# Shaping a nanobody against a YegS/DAGK C-terminal domain-containing protein

How do you grip a surface with so few side chains to hold? This site pairs an alanine-rich helix, which offers little more than methyl groups and backbone, with strands that mix greasy and acidic residues. It belongs to a YegS/DAGK C-terminal domain-containing protein from Actinomycetota, and the sequence may be one domain of that protein.

Target: MTIRKGEPWGSVGPLPPATVRVRSDAEVRGVIAAARAAGTAPPPVALLGGSLMRAVGGTGDERRLDGEVAILPVDVVRVELDDLETWCVAHVVARRTWWRGELVAVMNAEFLGSWDVAPRGHPNDGRVDVVEVDATMSVRDRWRARGRLPSGTHVPHPAIRVRQRDTFERSFDRPMSIRVDGVDAGVSRRLRCVVEPDALVVCV

Starting nanobody: EVQLQASGGGLVQAGGSLRLSCAASRSLLDFLAMGWYRQAPGKQRELVASISRGGKINYPDSVKGRFAISRDNAENTVYLQMNSLKPEDTAVYYCNTLNSNGFMFWGQGTQVTVSS

Backbone model:
């Protein structure tokens, strides 16, 4: 079931049994990856930090977990690179540098740090926002876009394309630096992202 | 980074046995889990055995009781003992590891063919 941004979803109740408390998007990925390696479903996670927490309205206040919490299904992104496979809950960035070459950001959450990269993004709409910066975008225009990122006003721009997809795949003509949920994943010529709808239950 | 090499595949008659090996270029103690997967033509890759760093082992029902995963930390090698093989076990078998960052690395596969 897909949900538009701003619509109610999930339920409210006490923290589910066996819920794992996590403080970053990378910790959420670790819980997912361990479950997948064991051939089991991931447990629910209580979010105390990260871009996914921010996207679903969490505050990071652990005391809120003592009462009733929001219990939300969210999408997870399966990520395939040249020589590894992993999962992403917030964002994947493929780039040469911030200032030169093409750049791709695959966003499951609205924010990358303080930057509103995907103003229309939602972690349970069955899609990711794919933000592509053309290699020809000038340094001047990139500097201006950087200044607009905190407010999400970097788009529209002729060199920046934003699309919503349930699957995204690129072959790059050079190795690209890859970060998954802020963690360095090395370099890769290939990036494939597949949305896995409702793959994780999060609590805030 | 890790290099993984799976070997030991081949042709075997139904009811037979094979032992697969997966040699790692690094200590197995560096990983949170290791596993064996298989992929038959036209099908998705599926887990057939996993072992965690702490020794917890999992098998899907399709192979439970017939397959056994083990490891030799001194030789940096993971094994899959496959007994009572059936034609539906025919596939390319892959090993993988899971590192502490949640990244899965895959080895080259080895072909197992079970004739009736």
């Amino acid at each position: 079931m897909t949900i538009r941004k701003g619509e109610p979803w999930g339920s409210v109740g006490p923290l589910p049994p066996a819920t794992v408390r996590v403080r970053s998007d990378a910790e959420v990925r670790g819980v997912i990856a361990a479950a997948r390696a064991a051939g089991t479903a991931p447990p629910p996670v209580a979010l105390l930090g990260g871009s996914l927490m921010r996207a679903v309205g969490g505050t990071g206040d652990e005391r809120r977990l003592d009462g009733e919490v929001a219990i939300l299904p969210v999408d997870v992104v399966r990520v395939e690179l040249d020589d590894l496979e992993t999962w992403c809950v917030a964002h994947v960035v493929a780039r040469r540098t911030w200032w030169r070459g093409e750049l791709v950001a695959v966003m499951n959450a609205e924010f990358l740090g303080s930057w509103d990269v995907a103003p229309r993004g939602h972690p349970n709409d069955g899609r990711v926002d794919v933000v592509e910066v053309d290699a020809t975008m000038s340094v001047r225009d990139r500097w201006r876009a950087r200044g607009r990122l905190p407010s999400g006003t970097h788009v529209p721009h002729p060199a920046i394309r934003v699309r919503q997809r349930d699957t995204f795949e690129r072959s790059f003509d050079r190795p690209m630096s890859i970060r998954v949920d802020g963690v360095d994943a090395g370099v890769s010529r290939r990036l494939r992202c597949v949305v896995e709808p409702d793959a994780l239950v999060v609590c805030v | 980074e890790v290099q993984l090499q799976a070997s030991g595949g081949g042709l075997v008659q139904a009811g037979g046995s094979l032992r697969l090996s997966c040699a790692a270029s690094r200590s197995l103690l560096d990983f949170l889990a290791m596993g064996w997967y298989r992929q038959a033509p036209g099908k998705q890759r599926e887990l057939v055995a996993s072992i965690s760093r702490g020794g917890k082992i999992n098998y899907p029902d399709s192979v439970k009781g017939r397959f056994a995963i083990s490891r030799d930390n001194a030789e940096n090698t993971v094994y899959l003992q496959m007994n009572s093989l059936k034609p539906e076990d025919t596939a390319v078998y892959y090993c993988n590891t899971l590192n502490s960052n949640g990244f899965m690395f895959w080895g080259q596969g080895t072909q197992v063919t079970v004739s009736s």

Every structure and binding effect here is computed, and none is measured. Numbering runs sequentially along each chain, without an antibody numbering scheme.

At the start, the binder's CDR3 makes most of the contacts. Its L98 and M104 lie against the helix, F103 and F105 cover the strands, and its backbone hydrogen-bonds to target R29, E85 and T86. Outside that loop, the binder's S50 hydrogen-bonds to the backbone of target A37, and its W106 to target E85. All substitutions are in the binder, and each mutant is built on and compared with the running best.

## M104F

Is binding gained or reduced with M104F?

Prediction: Gained. In CDR3, methionine packs against target R36, A37 and W87 while its backbone pairs with that of E85. Phenylalanine keeps all this and adds packing on target A33 and E85. A broad ring plausibly fills the space between helix and strand more fully. The binder's N58 also reaches target A38. M104F is carried forward.

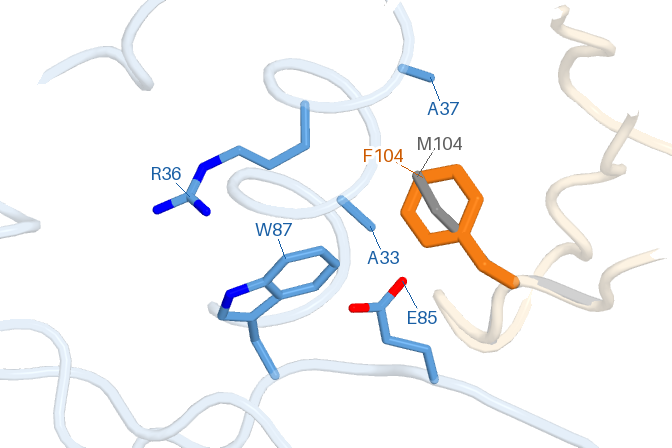
M104F beside target A33, R36, A37, E85 and W87, with the old side chain gray, the new one orange and target residues blue. Throughout, dashed lines are the polar contacts of just the one model drawn; only those that persist from model to model count as bonds in the text.

## A33Y

Should A33Y go into the affinity-maturation round?

Prediction: Yes; it seems to boost binding. The binder's alanine in CDR1 only grazes target A37, whereas tyrosine rests against it. Where the target's side chains are this short, the binder probably has to supply the reach. This mutant becomes the running best.

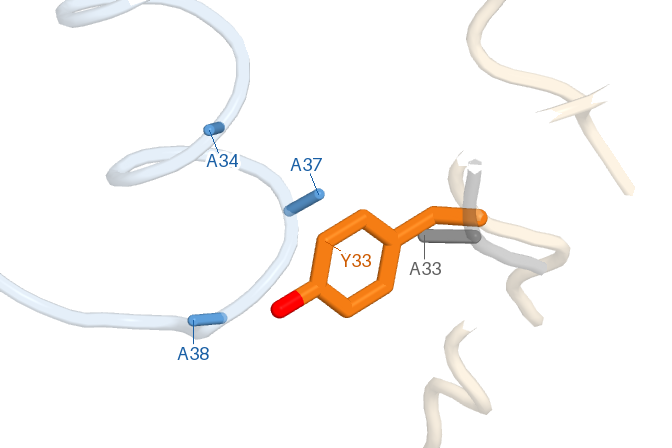
A33Y with target A34, A37 and A38.

## D30G

How would you classify the effect of D30G on affinity: enhancing, neutral or detrimental?

Prediction: Neutral. Neither aspartate nor glycine at this CDR1 position makes a lasting contact, so removing the charge costs the interface nothing evident. The running best keeps D30.

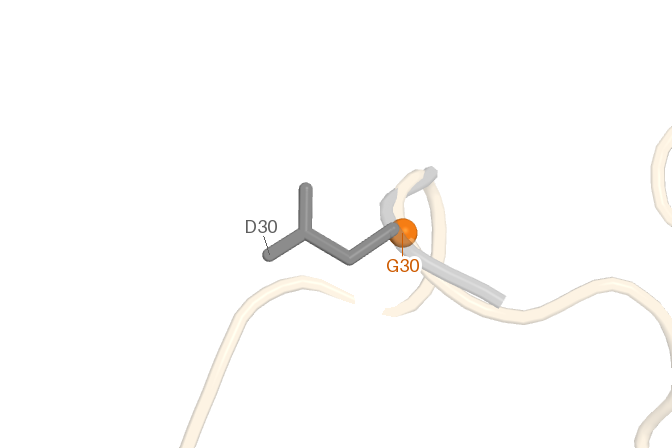
D30G, with no target residue close enough to be drawn.

## F105Y

Would you kindly say whether the F105Y mutant binds more tightly or more loosely than the running best?

Prediction: Neither; it binds about as well. Both rings pack on target L84 from CDR3, and the added hydroxyl finds no steady partner. F105 stays.

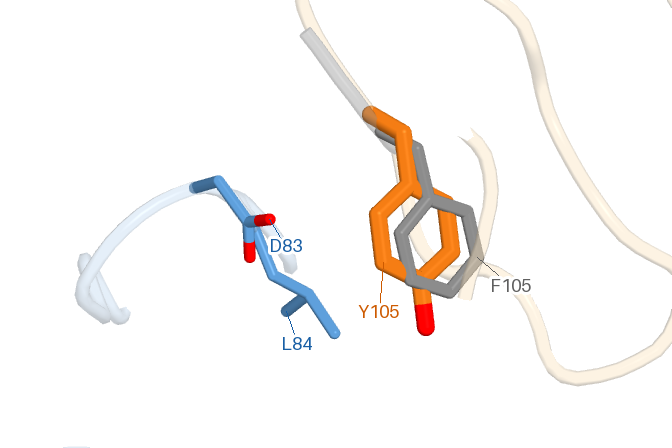
F105Y with target D83 and L84.

## F104M

Does F104M gain or reduce binding, now that the binder carries Y33?

Prediction: It reduces it. Methionine retains the backbone pairing and most of the packing but lets go of target A33, and the binder's W106 stops packing on target E85. The binder's Y33 spreads onto target A34 and A38, apparently without making up the difference. F104 is retained.

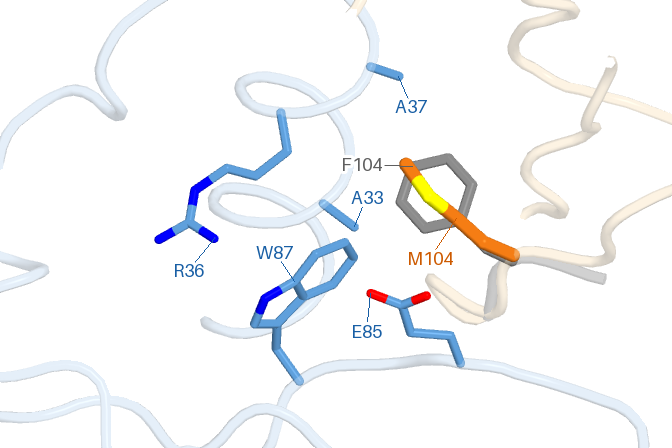
F104M with target A33, R36, A37, E85 and W87.

## F105I

Does F105I belong in the affinity-maturation round?

Prediction: No; it seems to undermine binding. Phenylalanine lies on target L84, but isoleucine loses that contact and merely brushes D83. It is just as greasy, so shape is the likelier problem: a shorter chain that branches next to the backbone may fall short of the leucine. The binder's Y33 picks up target A38, but the substitution is dropped.

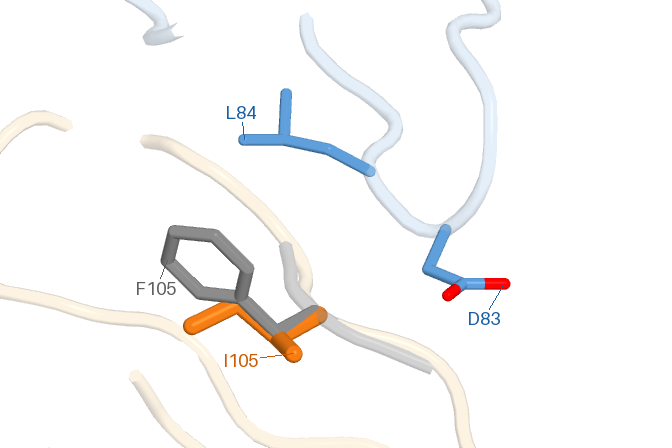
F105I with target D83 and L84.

## M34L/I57T/N58F/S100D

Is the effect of M34L/I57T/N58F/S100D on affinity enhancing, neutral or detrimental?

Prediction: Enhancing. In CDR2, N58 touches target A38, and phenylalanine extends that packing to G39, a glycine whose bare backbone can suit a flat ring. Binder positions 34, 57 and 100 have no steady contact before or after. Elsewhere, framework R45 forms a salt bridge with target E85 and the binder's Y33 settles on target A38, while its N101 leaves target V183.

N58F is the tempting explanation, but substitutions made together share the credit. All four enter the running best.

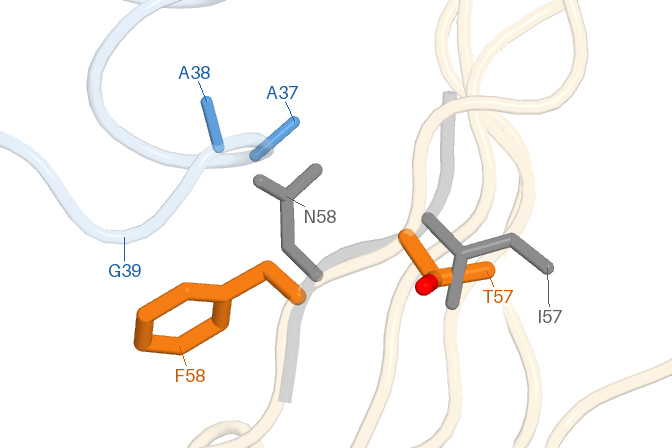
N58F and I57T with target A37, A38 and G39.

## L32G/Y33K/N101D/F103T

Does the L32G/Y33K/N101D/F103T mutant bind more tightly or more loosely than the running best?

Prediction: Far more loosely, and the binder cannot be placed on the target with confidence. Before the change, L32 skims target A34, Y33 covers A37 and A38, N101 hydrogen-bonds to R29 through its backbone, and F103 spans R29, L84, T86, V183 and A185. Exchanging both rings for a charged chain and a small polar one probably weakens the hold on helix and strands at once, though no single substitution can be blamed. None is kept.

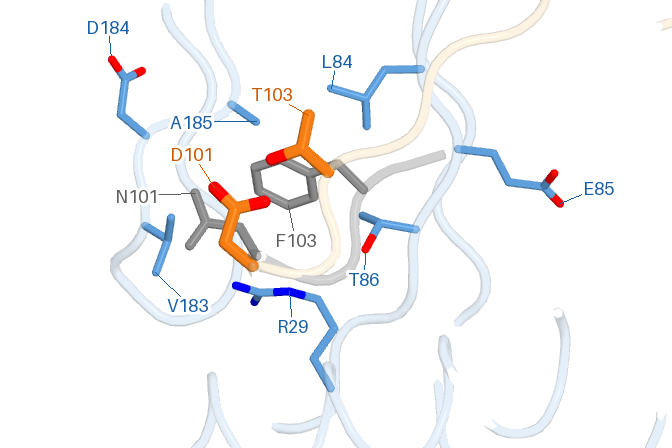
F103T and N101D, laid onto the earlier design's pose, with target R29, L84, E85, T86, V183, D184 and A185.

## L34P/F58N/N99D/F104M

Is binding gained or reduced with L34P/F58N/N99D/F104M?

Prediction: Greatly reduced. N58 trades the ring's packing on target A38 and G39 for a hydrogen bond to the A38 backbone, and M104 loses target A33. Other binder residues pick up target A34 and V183.

These modest shifts hardly explain so large a drop. Binder positions 34 and 99 make no steady contact either way, but proline could distort the strand leaving CDR1, and aspartate could unsettle CDR3. The running best stands.

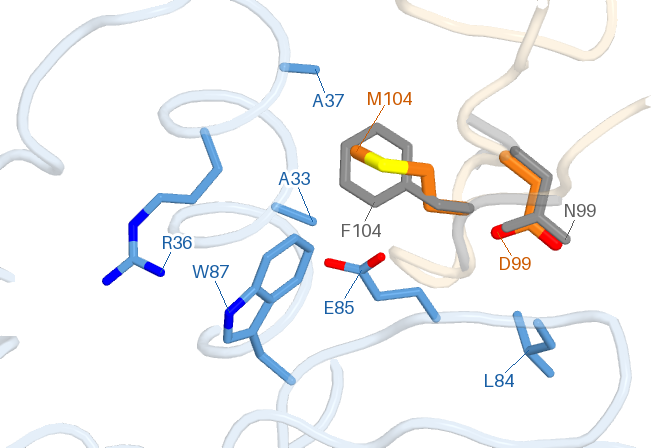
F104M and N99D with target A33, R36, A37, L84, E85 and W87.

## L98Y

Should L98Y go into the affinity-maturation round?

Prediction: No; it seems to undermine binding severely, leaving no reliable bound arrangement. Leucine at this CDR3 position sits against target A33. The fit may already be snug, so that a longer, rigid ring holds the helix away. L98 stays.

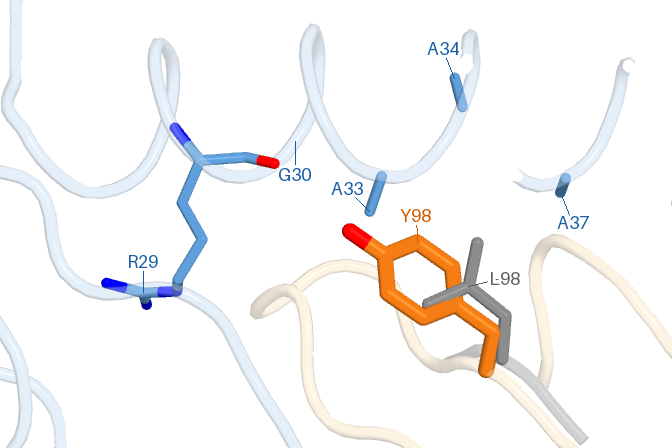
L98Y with target R29, G30, A33, A34 and A37.

## L32M

Would you class L32M as enhancing, neutral or detrimental to affinity?

Prediction: Neutral. In CDR1, methionine turns leucine's glancing touch on target A34 into real packing, and the binder's N101 regains target V183. Added contact at the rim need not improve a design, and L32 is retained.

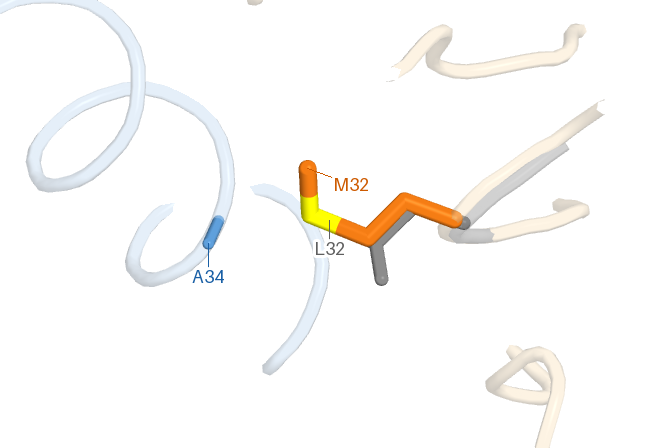
L32M with target A34.

## L29S/F58N/D100R/F104M

Could you tell me whether L29S/F58N/D100R/F104M binds more tightly or more loosely than the running best?

Prediction: More loosely. N58 holds target A38 but loses G39, while M104 gives up packing on target A33 and E85. The binder's W106 also stops packing on E85, and its E1 comes near the like-charged target D83. Binder positions 29 and 100 remain out of steady contact. Thinner packing and some repulsion may outweigh new contacts with target A34 and V183, but their shares cannot be separated. The mutant is set aside.

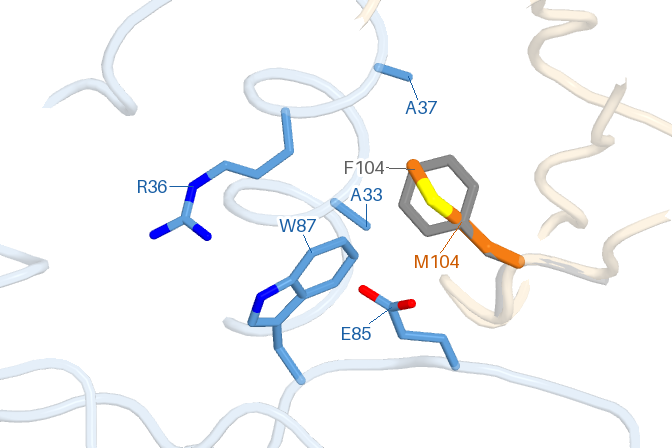
The F104M substitution of this mutant with target A33, R36, A37, E85 and W87.

## F104L

Is binding gained or reduced with F104L?

Prediction: Neither; it is essentially unchanged. Leucine keeps the backbone pairing with target E85 and the packing on E85 and W87. It loses target A33 and A37, and the binder's R45 salt bridge opens. The strand contacts may be enough here, now that the binder's Y33 and F58 both cover the helix. F104 stays.

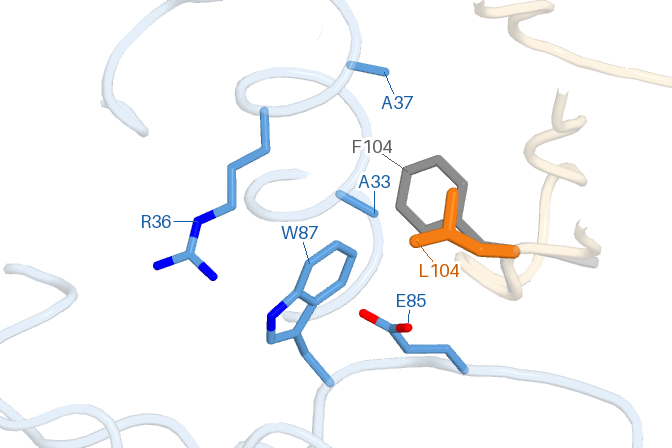
F104L with target A33, R36, A37, E85 and W87.

## F104M on the F58-bearing design

Should F104M, made alone on the present running best, go into the affinity-maturation round?

Prediction: Optional; binding seems unaffected. Like leucine, methionine holds target E85 and W87 and releases A33 and A37. The binder's Y33 gains target A34, while its W106 loses packing on E85.

The same substitution was unfavorable earlier, so the ring's value seems to depend on the rest of the binder. This also suggests that F104M alone does not account for the losses in the combined mutants. The running best is unchanged.

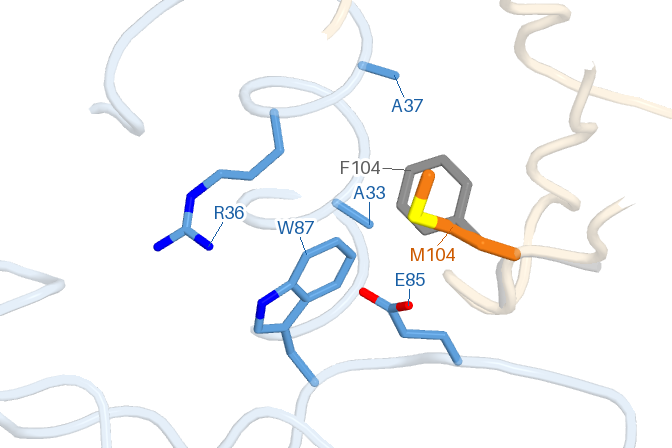
F104M with target A33, R36, A37, E85 and W87.

## Y33I

Is Y33I enhancing, neutral or detrimental to affinity?

Prediction: Strongly detrimental. Isoleucine still packs on target A37 but misses A38, and the binder's R45 salt bridge is lost as its N101 regains target V183. The drop is larger than these changes suggest. Since tyrosine also beat alanine, a broad aromatic face may be what this stretch of helix needs. Y33 stays.

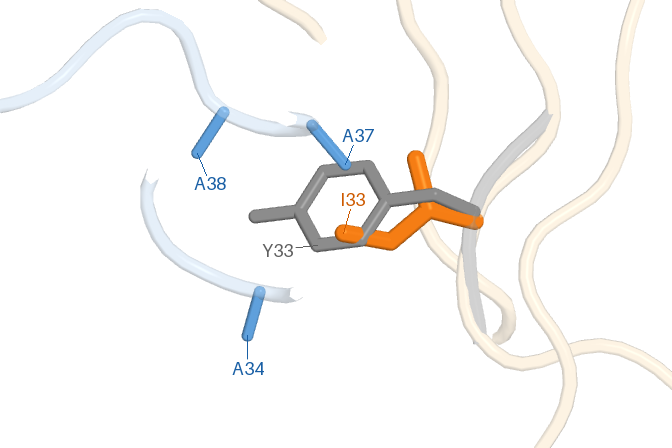
Y33I with target A34, A37 and A38.

## F105L

Would you say the F105L mutant binds more tightly or more loosely than the running best?

Prediction: Neither; it binds about as well. Leucine keeps the contact with target L84 and adds D83, although the binder's F103 slips off target L84 and V183 and its R45 salt bridge opens. Leucine branches farther from the backbone than isoleucine, which may let it reach L84 as the rings do. F105 is retained.

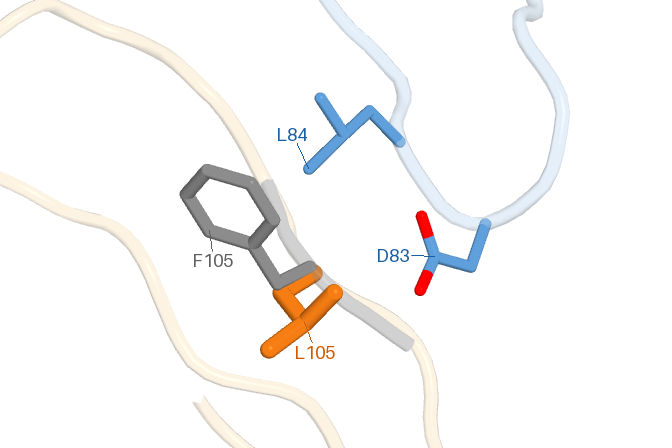
F105L with target D83 and L84.

## L32I/G102Y/F103I/F104I

Is binding gained or reduced with L32I/G102Y/F103I/F104I?

Prediction: Sharply reduced. I32 loses the faint touch on target A34. Y102 keeps glycine's backbone hydrogen bond to target T86 and adds packing on R29, G30 and A33. However, I103 holds only target L84 and A185, abandoning R29, T86 and V183, and I104 leaves the helix. Target E85 also loses its salt bridge and its packing with the binder's W106.

The shrunken footprint at 103 is a plausible cause, as is strain from replacing a loop glycine, but neither is tested alone. The mutant is discarded.

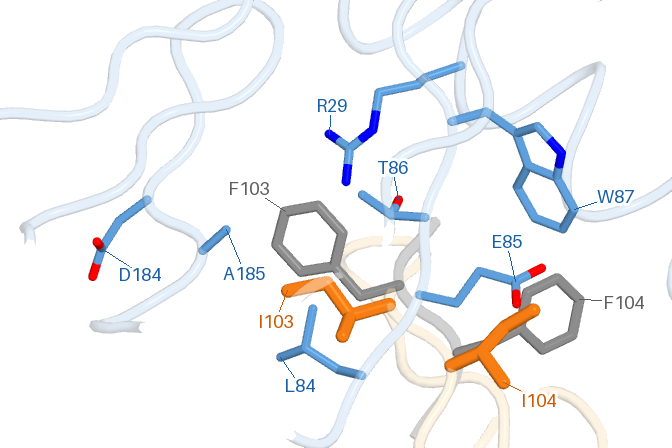
F103I and F104I with target R29, L84, E85, T86, W87, D184 and A185.

## N101D

Does N101D earn a place in the affinity-maturation round?

Prediction: It is optional; binding seems unaffected. A negative charge near target R29 looks attractive, but this CDR3 residue bonds to the arginine through its backbone, which aspartate does equally well. No salt bridge forms there, and the one from the binder's R45 is lost. N101 stays.

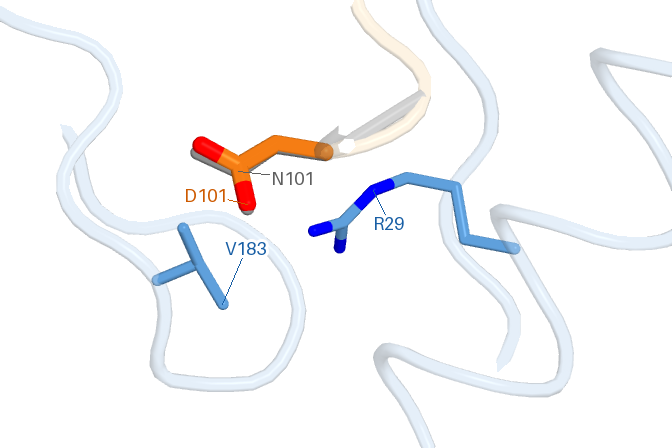
N101D with target R29 and V183.

## What this target wants from a binder

The best design overall carries A33Y/M34L/I57T/N58F/S100D/M104F. It is predicted to bind far better than the starting nanobody, with a confidently modelled interface.

Final nanobody: EVQLQASGGGLVQAGGSLRLSCAASRSLLDFLYLGWYRQAPGKQRELVASISRGGKTFYPDSVKGRFAISRDNAENTVYLQMNSLKPEDTAVYYCNTLNDNGFFFWGQGTQVTVSS

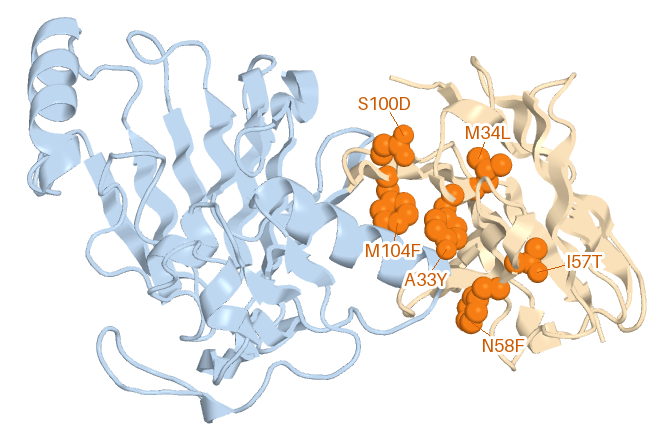
The whole final complex, with the target pale blue, the binder pale orange and side chains that differ from the start as orange spheres.

On the helix, the predictions favor broad rings over the target's small residues. Tyrosine at binder position 33 covers target A37 and A38. Phenylalanine at 58 covers A38 and G39, though it is never tested alone. Position 98 calls for restraint, with leucine fitting against target A33 where tyrosine apparently cannot.

Along the strands, they favor preserving CDR3's backbone hydrogen bonds to target R29, E85 and T86, along with the wide footprint of the binder's F103. Position 104 suits a hydrophobic side chain against target E85 and W87: phenylalanine is the most dependable, with leucine or methionine tolerated in the final design. Position 105 needs to reach target L84, as phenylalanine, tyrosine and leucine do.

The predictions are largely indifferent to D30G, L32M and N101D, and the binder's R45 salt bridge can be lost without evident cost. They argue against isoleucine at 33 or 105, tyrosine at 98, and combinations that remove several interface rings at once.